The binder covers a mostly helical surface of a Skermanella ribosome hibernation-promoting factor, a member of the HPF/YfiA family. Two helical stretches of this target form a hydrophobic patch, bordered by many lysines and arginines and a few acidic side chains.

Target sequence: MKTPLKITFKNLDPSPALKARIGEKAAKLERFCEHIVACRVVVERPHGNRQQGNLYQVTVGMTVPGGELVADGVHEDAHAALRAAFDAAVRRLEDHVRRQRLDVKRHEPASHQTT

The starting design is a helical minibinder of 65 residues: DEEEEDEKEWMKMFARMMIKYRYPDLSQKEFIKYMKNIFRDDDRVDEFEKLLIEIYKKVKKELSQ

Backbone model:
């Protein structure tokens, strides 16, 4: 399955470098986890963060069976914010995969004595 | 650089998910094949495979504790 990827830039011009980097990271997630049905990435500069300079917020959303995994990253450097957001997204995915393994291993908690 | 270190951390995280949780009987050959498909790094084939073997062994040792 080909996972849709939507990239949105808010309050800043799209960067070819950021788009390429997002594409690379999202493609790895897709190739690793066939469970991901859709991926959305938002890169924004919140208008009200002037007191902290050039602050970027990157949000990564992954639609999976059972819900949506969402993570974000914030940094003065756009690439660092992107990295932080995707690192957090991978951690959310790891938790999701771990829960799947525990559920698949038993799935019927009341029957562990039967087998 | 920073991108290389970031990618190594991703390899470690993906490796843990594969070996610990998703495919508990994954062989080294299968692991390398899956990781090469995921991380299609065209410029460091030899170094990349060496890193993958190191990661696989480390995670498997972690599981055998």
């Amino acid at each position: 399955m080909k996972t849709p990827l939507k990239i949105t830039f808010k309050n800043l011009d799209p960067s070819p470098a950021l788009k390429a980097r997002i594409g690379e990271k999202a493609a790895k997630l897709e190739r690793f986890c066939e469970h991901i049905v859709a991926c959305r990435v938002v890169v924004e500069r919140p208008h009200g963060n002037r007191q902290q300079g050039n602050l970027y917020q990157v949000t990564v959303g992954m639609t999976v069976p059972g819900g949506e995994l969402v993570a974000d990253g914030v940094h003065e450097d756009a690439h660092a914010a992107l990295r932080a957001a995707f690192d957090a997204a991978v951690r959310r995915l790891e938790d999701h995969v771990r829960r799947q393994r525990l559920d698949v291993k038993r799935h019927e908690p009341a029957s562990h004595q039967t087998t | 650089d920073e991108e290389e270190e970031d990618e190594k951390e991703w390899m470690k995280m993906f490796a843990r998910m594969m070996i610990k949780y998703r495919y508990p009987d994954l062989s080294q050959k299968e692991f390398i094949k899956y990781m090469k498909n995921i991380f299609r790094d065209d410029d460091r084939v030899d170094e990349f495979e060496k890193l993958l073997i190191e990661i696989y062994k480390k995670v498997k040792k972690e599981l055998s504790q």

Target residues L29, F32, F86 and V90 make up the heart of the patch. The binder lays its first helix along it, while its second helix and the following loop meet target K28 and R31. All structures and binding effects described here are computed predictions, and none has been measured. Each mutant is compared with the baseline, the best design up to that point.

## M18->F

What does an aromatic ring do at position 18 of the binder's first helix? M18->F is predicted to diminish binding greatly. The methionine rests against target F32, whereas the mutant cannot be placed on the target with any confidence. A rigid ring may fit poorly where a flexible chain can adapt. M18 stays.

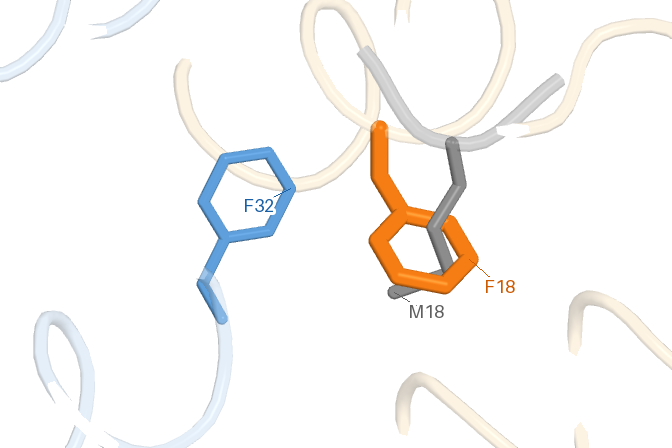
M18->F beside target F32, with the old side chain in gray, the new one in orange and the target in blue. Only one of the repeated predictions is pictured each time, with dashes for its possible hydrogen bonds; the text goes by what most predictions agree on, which may be fewer bonds.

## K20->D

Does reversing a charge farther along that helix matter? K20->D is predicted to be neutral. The lysine's backbone hydrogen bond with target R101 disappears, as does the one between binder N37 and target R31. Meanwhile, binder D41 and D42 gain salt bridges to target R31 and K28, which may offset the losses. The baseline is unchanged.

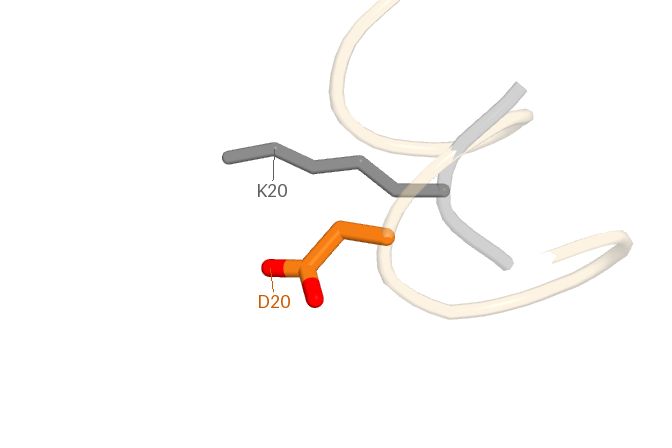
K20->D, with no target residue near enough to be drawn.

## R40->Y

How does tyrosine fare in the loop after the binder's second helix? With R40->Y, predicted affinity falls sharply. The arginine lies against target R31 despite their shared positive charge. Tyrosine would remove that repulsion, yet the mutant has no reliable binding arrangement, so its contacts offer no explanation. R40 is retained.

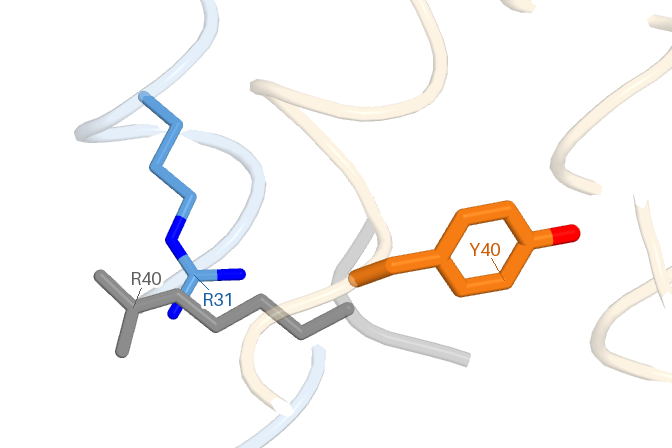
R40->Y next to target R31.

## E9->R

What if a glutamate in the binder's first helix becomes arginine? E9->R is predicted to boost binding. The glutamate has no lasting contact with the target, but arginine reaches target D87 and forms a salt bridge. That pairing probably explains the gain: even a largely basic surface can offer an acidic partner. R9 joins the baseline.

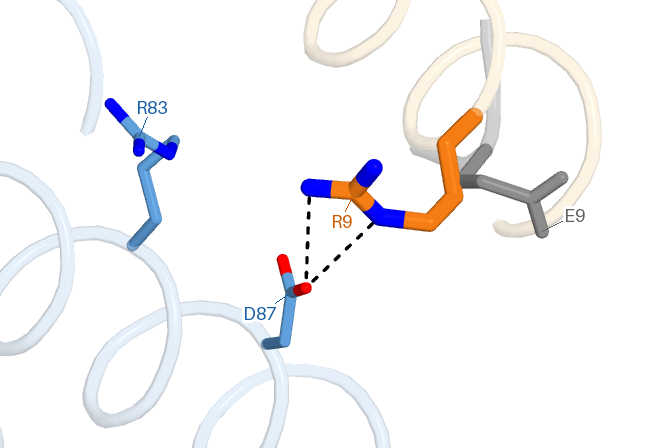
E9->R with target R83 and D87.

## R9->N and M17->Y

How do R9->N and M17->Y, both in the first helix, work together? This mutant comes out far behind in the prediction. In the baseline, binder R9 pairs with target D87, and binder M17 nestles against target F32, L93 and E94. The mutant yields no trustworthy complex and is dropped. Losing the charge or crowding the patch with a ring could each be responsible.

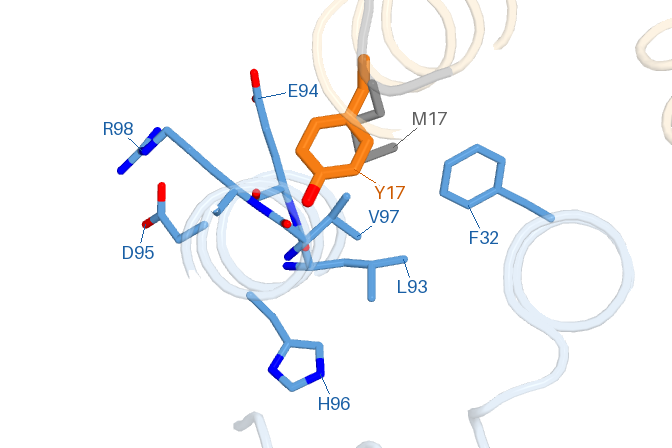
M17->Y laid onto the earlier design's pose, with target residues including F32, L93, E94 and V97.

## M18->E and Y21->H

What follows from the more polar first-helix pair M18->E and Y21->H? The combination is predicted to be strongly deleterious. Binder M18 normally touches target F32, while binder Y21 lies on target V97 and R98 and has a backbone hydrogen bond with R101. The mutant's placement is uncertain. Reduced hydrophobic cover is a plausible cause, though the two effects cannot be separated. Neither mutation is kept.

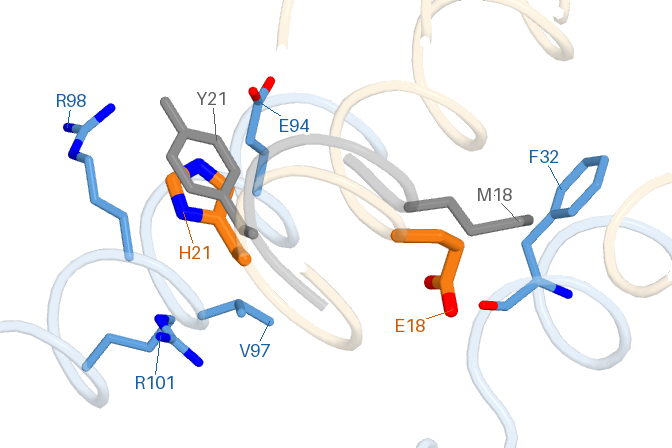
M18->E and Y21->H among target F32, E94, V97, R98 and R101.

## W10->D and R40->Q

What happens with W10->D in the first helix and R40->Q in the loop? Predicted affinity falls. The tryptophan spans target K25, K28, L29, F86 and V90 and hydrogen-bonds to D87. In a shifted complex, aspartate forms salt bridges with both lysines and still touches target F86, but sits near the like-charged D87. Glutamine keeps the loop's contact with target R31. The new charge pairs may not repay the lost packing, although either mutation could contribute. The baseline stands.

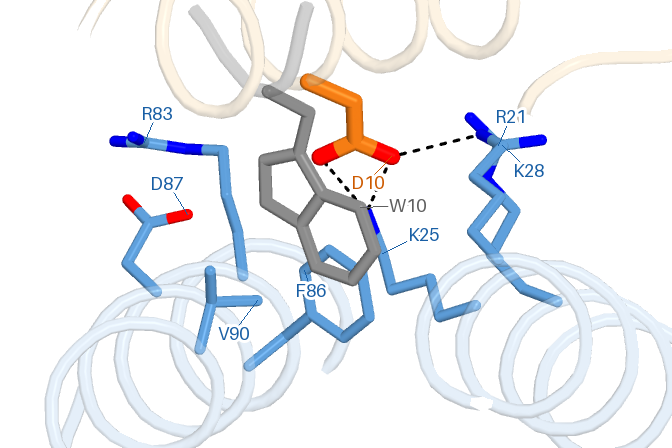
W10->D with target residues including K25, K28, F86, D87 and V90.

## D6->M and M13->D

What if the first helix swaps an acid and a methionine, through D6->M and M13->D? The mutant is far inferior by the score. Binder D6 ordinarily forms a salt bridge with target K25 and touches R83, while binder M13 covers target V90 and R91. No dependable arrangement emerges after the swap, perhaps because it both removes a charge pair and puts an acid against hydrophobic surface. It is discarded.

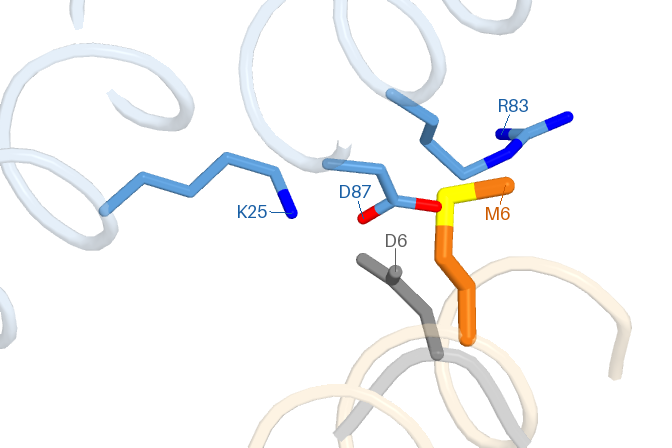
D6->M laid onto the earlier design's pose, near target K25, R83 and D87.

## D6->N and Y21->R

How does the first helix respond to D6->N and Y21->R? Together they are predicted to diminish binding severely, and the baseline holds. The mutant's position on the target is unresolved. Asparagine cannot reproduce the salt bridge to target K25, and arginine would bring positive charge to where the tyrosine meets target R98 and R101. Either could account for the loss.

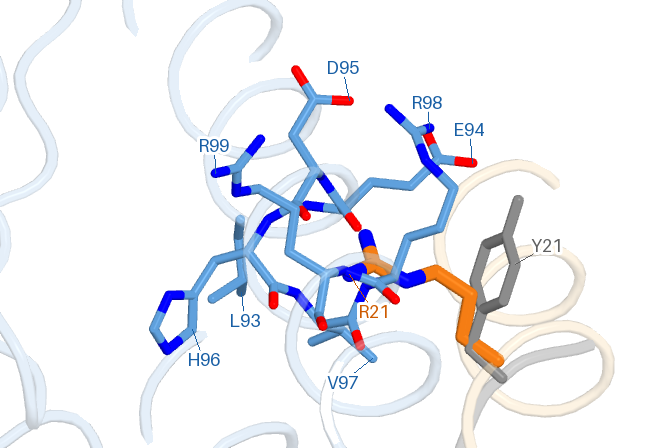
Y21->R laid onto the earlier design's pose, with target residues including E94, V97 and R98.

## F14->M and Y21->W

What comes of changing two first-helix aromatics, with F14->M and Y21->W? Predicted affinity stays about level. Methionine keeps the phenylalanine's contacts with target K28 and F32 but loses L29 and V90. Tryptophan gives up target V97, lies along E94, R98 and R101, and adds a hydrogen bond to E94. The effects may cancel or both be small, and the pair is not carried forward.

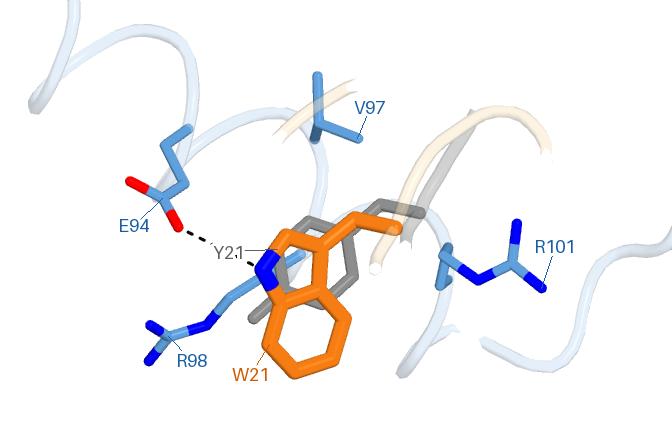
Y21->W with target E94, V97, R98 and R101.

## E3->D and F39->W

What about E3->D in the first helix with F39->W in the second? This mutant comes out ahead in the prediction and becomes the baseline. The shorter acid loses a salt bridge to target R21 and now only grazes it. Tryptophan leans on target K28, as phenylalanine does. Elsewhere, binder R16 gains a salt bridge to target E94, and binder M13 and M17 gain contacts with target D87 and V90, respectively. The first helix may be seated better, but this mutant alone cannot assign the credit.

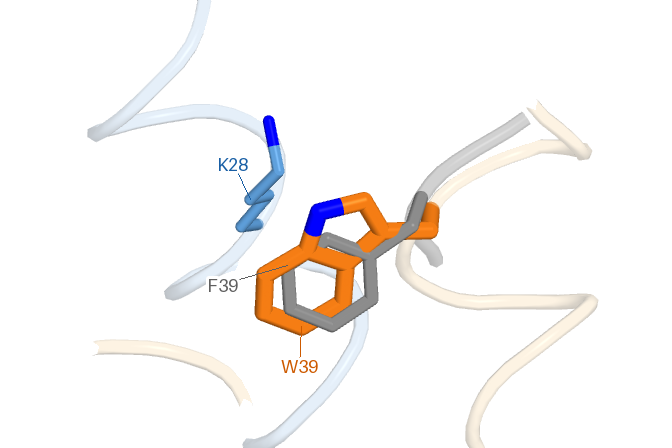
F39->W beside target K28.

## D3->E and W10->M

Where does the first helix stand with the reversal D3->E plus W10->M? The pair is predicted to be deleterious and is set aside. Glutamate regains fuller contact with target R21. Methionine, however, reaches only target K28 and L29, losing the tryptophan's contacts with K25, F86 and V90 and its hydrogen bond to D87. That smaller footprint is a plausible cause, though it is not tested alone.

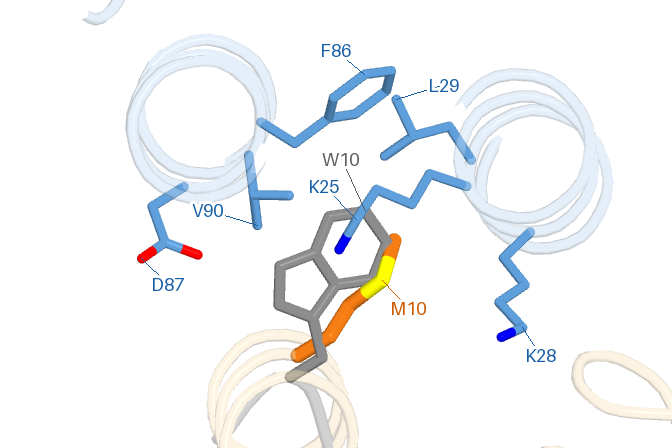
W10->M among target K25, K28, L29, F86, D87 and V90.

## W39->Y and R40->K

Do the conservative mutations W39->Y and R40->K matter, where the second helix meets the loop? The mutant is inferior by the score, so neither is adopted. Like their predecessors, tyrosine touches target K28 and lysine sits against the like-charged target R31. Binder D41 gains a salt bridge to R31, but binder M13 and M17 lose their contacts with target D87 and V90. The cost may therefore arise away from the mutated sites.

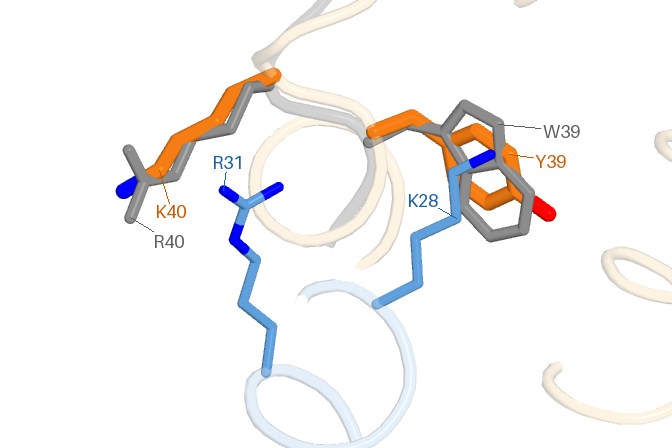
W39->Y and R40->K with target K28 and R31.

## W39->F

What does W39->F do by itself in the second helix? Predicted affinity falls, and tryptophan stays. Both rings contact target K28, but with the smaller one, binder M13 loses target D87 and binder R16 loses its salt bridge to target E94. This single change suggests that W39 contributes to the earlier gain, perhaps by influencing how the first helix sits.

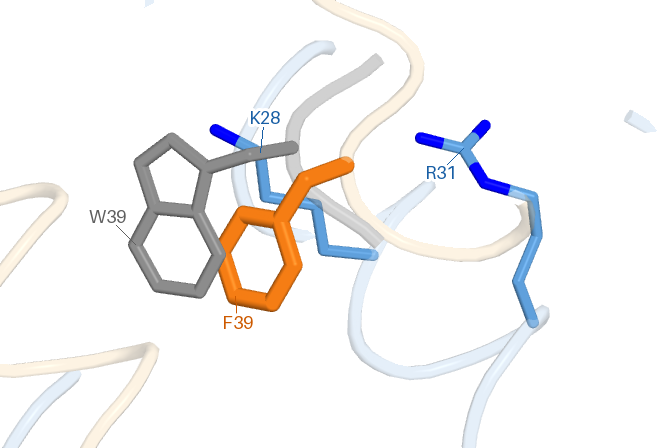
W39->F near target K28 and R31.

## W10->F and R22->L

How does the first helix take W10->F and R22->L? The mutant comes out far behind in the prediction and is not kept. Phenylalanine preserves much of the tryptophan's packing but loses target L29 and the hydrogen bond to D87. Leucine still touches target F32 and adds contacts with V97 and R101, yet lacks the arginine's hydrogen bond to the F32 backbone. The salt bridge from binder R16 to target E94 also goes. These polar losses may matter, but neither mutation can be singled out.

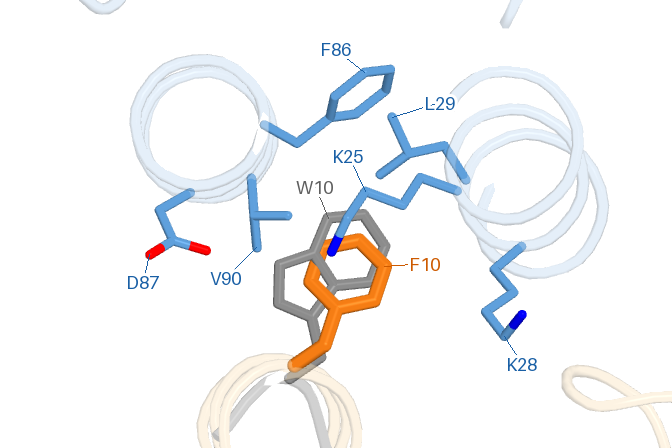
W10->F among target K25, K28, L29, F86, D87 and V90.

## M17->I and V45->I

What do two isoleucines bring, M17->I in the first helix and V45->I in the third? Predicted affinity rises, and both enter the baseline. Binder position 17 keeps target F32 and E94 while trading V90 and L93 for V97. Position 45 has no persistent target contact before or after, so any effect there is probably indirect. Binder D41 gains a salt bridge to target R31, while binder M13, F14 and R16 lose contacts. This mixed picture does not clearly explain the gain.

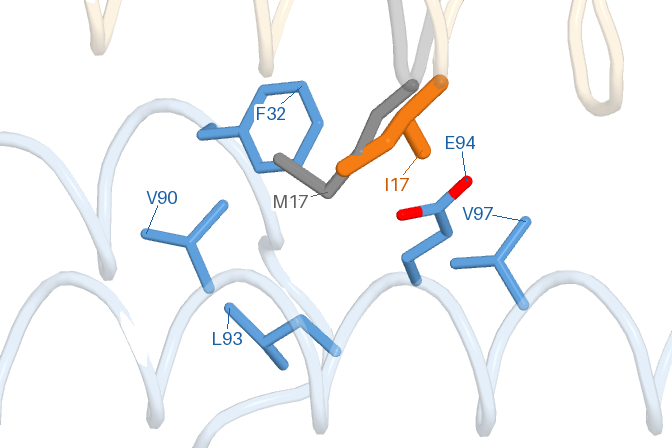
M17->I with target F32, V90, L93, E94 and V97.

## R22->M and W39->F

What happens when R22->M in the first helix accompanies W39->F in the second? The pair is predicted to be neutral, leaving the baseline in place. Methionine rests on target F32, replacing the arginine's hydrogen bond to that residue's backbone and its contact with target V97. Either ring at binder position 39 touches target K28. Since W39->F alone is deleterious on the earlier baseline, methionine may compensate, or the isoleucines may make ring size less important.

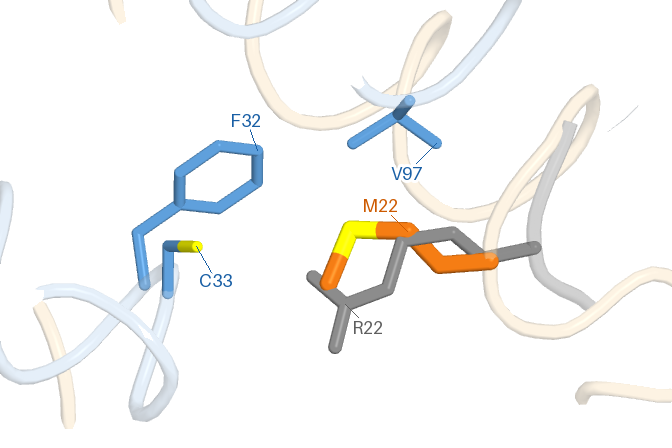
R22->M near target F32, C33 and V97.

## What the predictions favor

The best design carries E3->D, E9->R, M17->I, F39->W and V45->I. It is far superior to the start by the score, and its interface is predicted with confidence.

Final sequence: DEDEEDEKRWMKMFARIMIKYRYPDLSQKEFIKYMKNIWRDDDRIDEFEKLLIEIYKKVKKELSQ

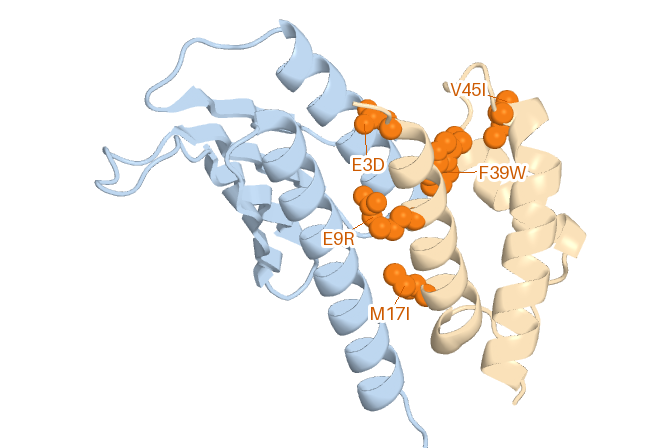
The final complex, with the target in pale blue, the binder in pale orange and the side chains that differ from the start as orange spheres.

For this target, the predictions favor a binder helix with a hydrophobic face built from W10, M13, F14, I17 and M18, covering target L29, F32, F86 and V90. Tryptophan appears to suit position 10 because it combines broad packing with a hydrogen bond to target D87. A large aromatic at binder position 21 extends the interface toward target R98 and R101. In the second helix, binder I38 covers target K28, R31 and F32, and an aromatic at 39 meets K28, with tryptophan preferred in at least one setting.

Around the edge, the predictions favor arginine at binder position 9, opposite target D87, and retain acids at 3, 6, 7 and 41 facing the target's basic residues. They argue most directly against phenylalanine at binder position 18 and tyrosine at 40. With less certainty, because the evidence comes from paired mutations, they also discourage shrinking W10, removing the acid at 6, placing acids at 13 or 18, and putting tyrosine at 17 or histidine or arginine at 21.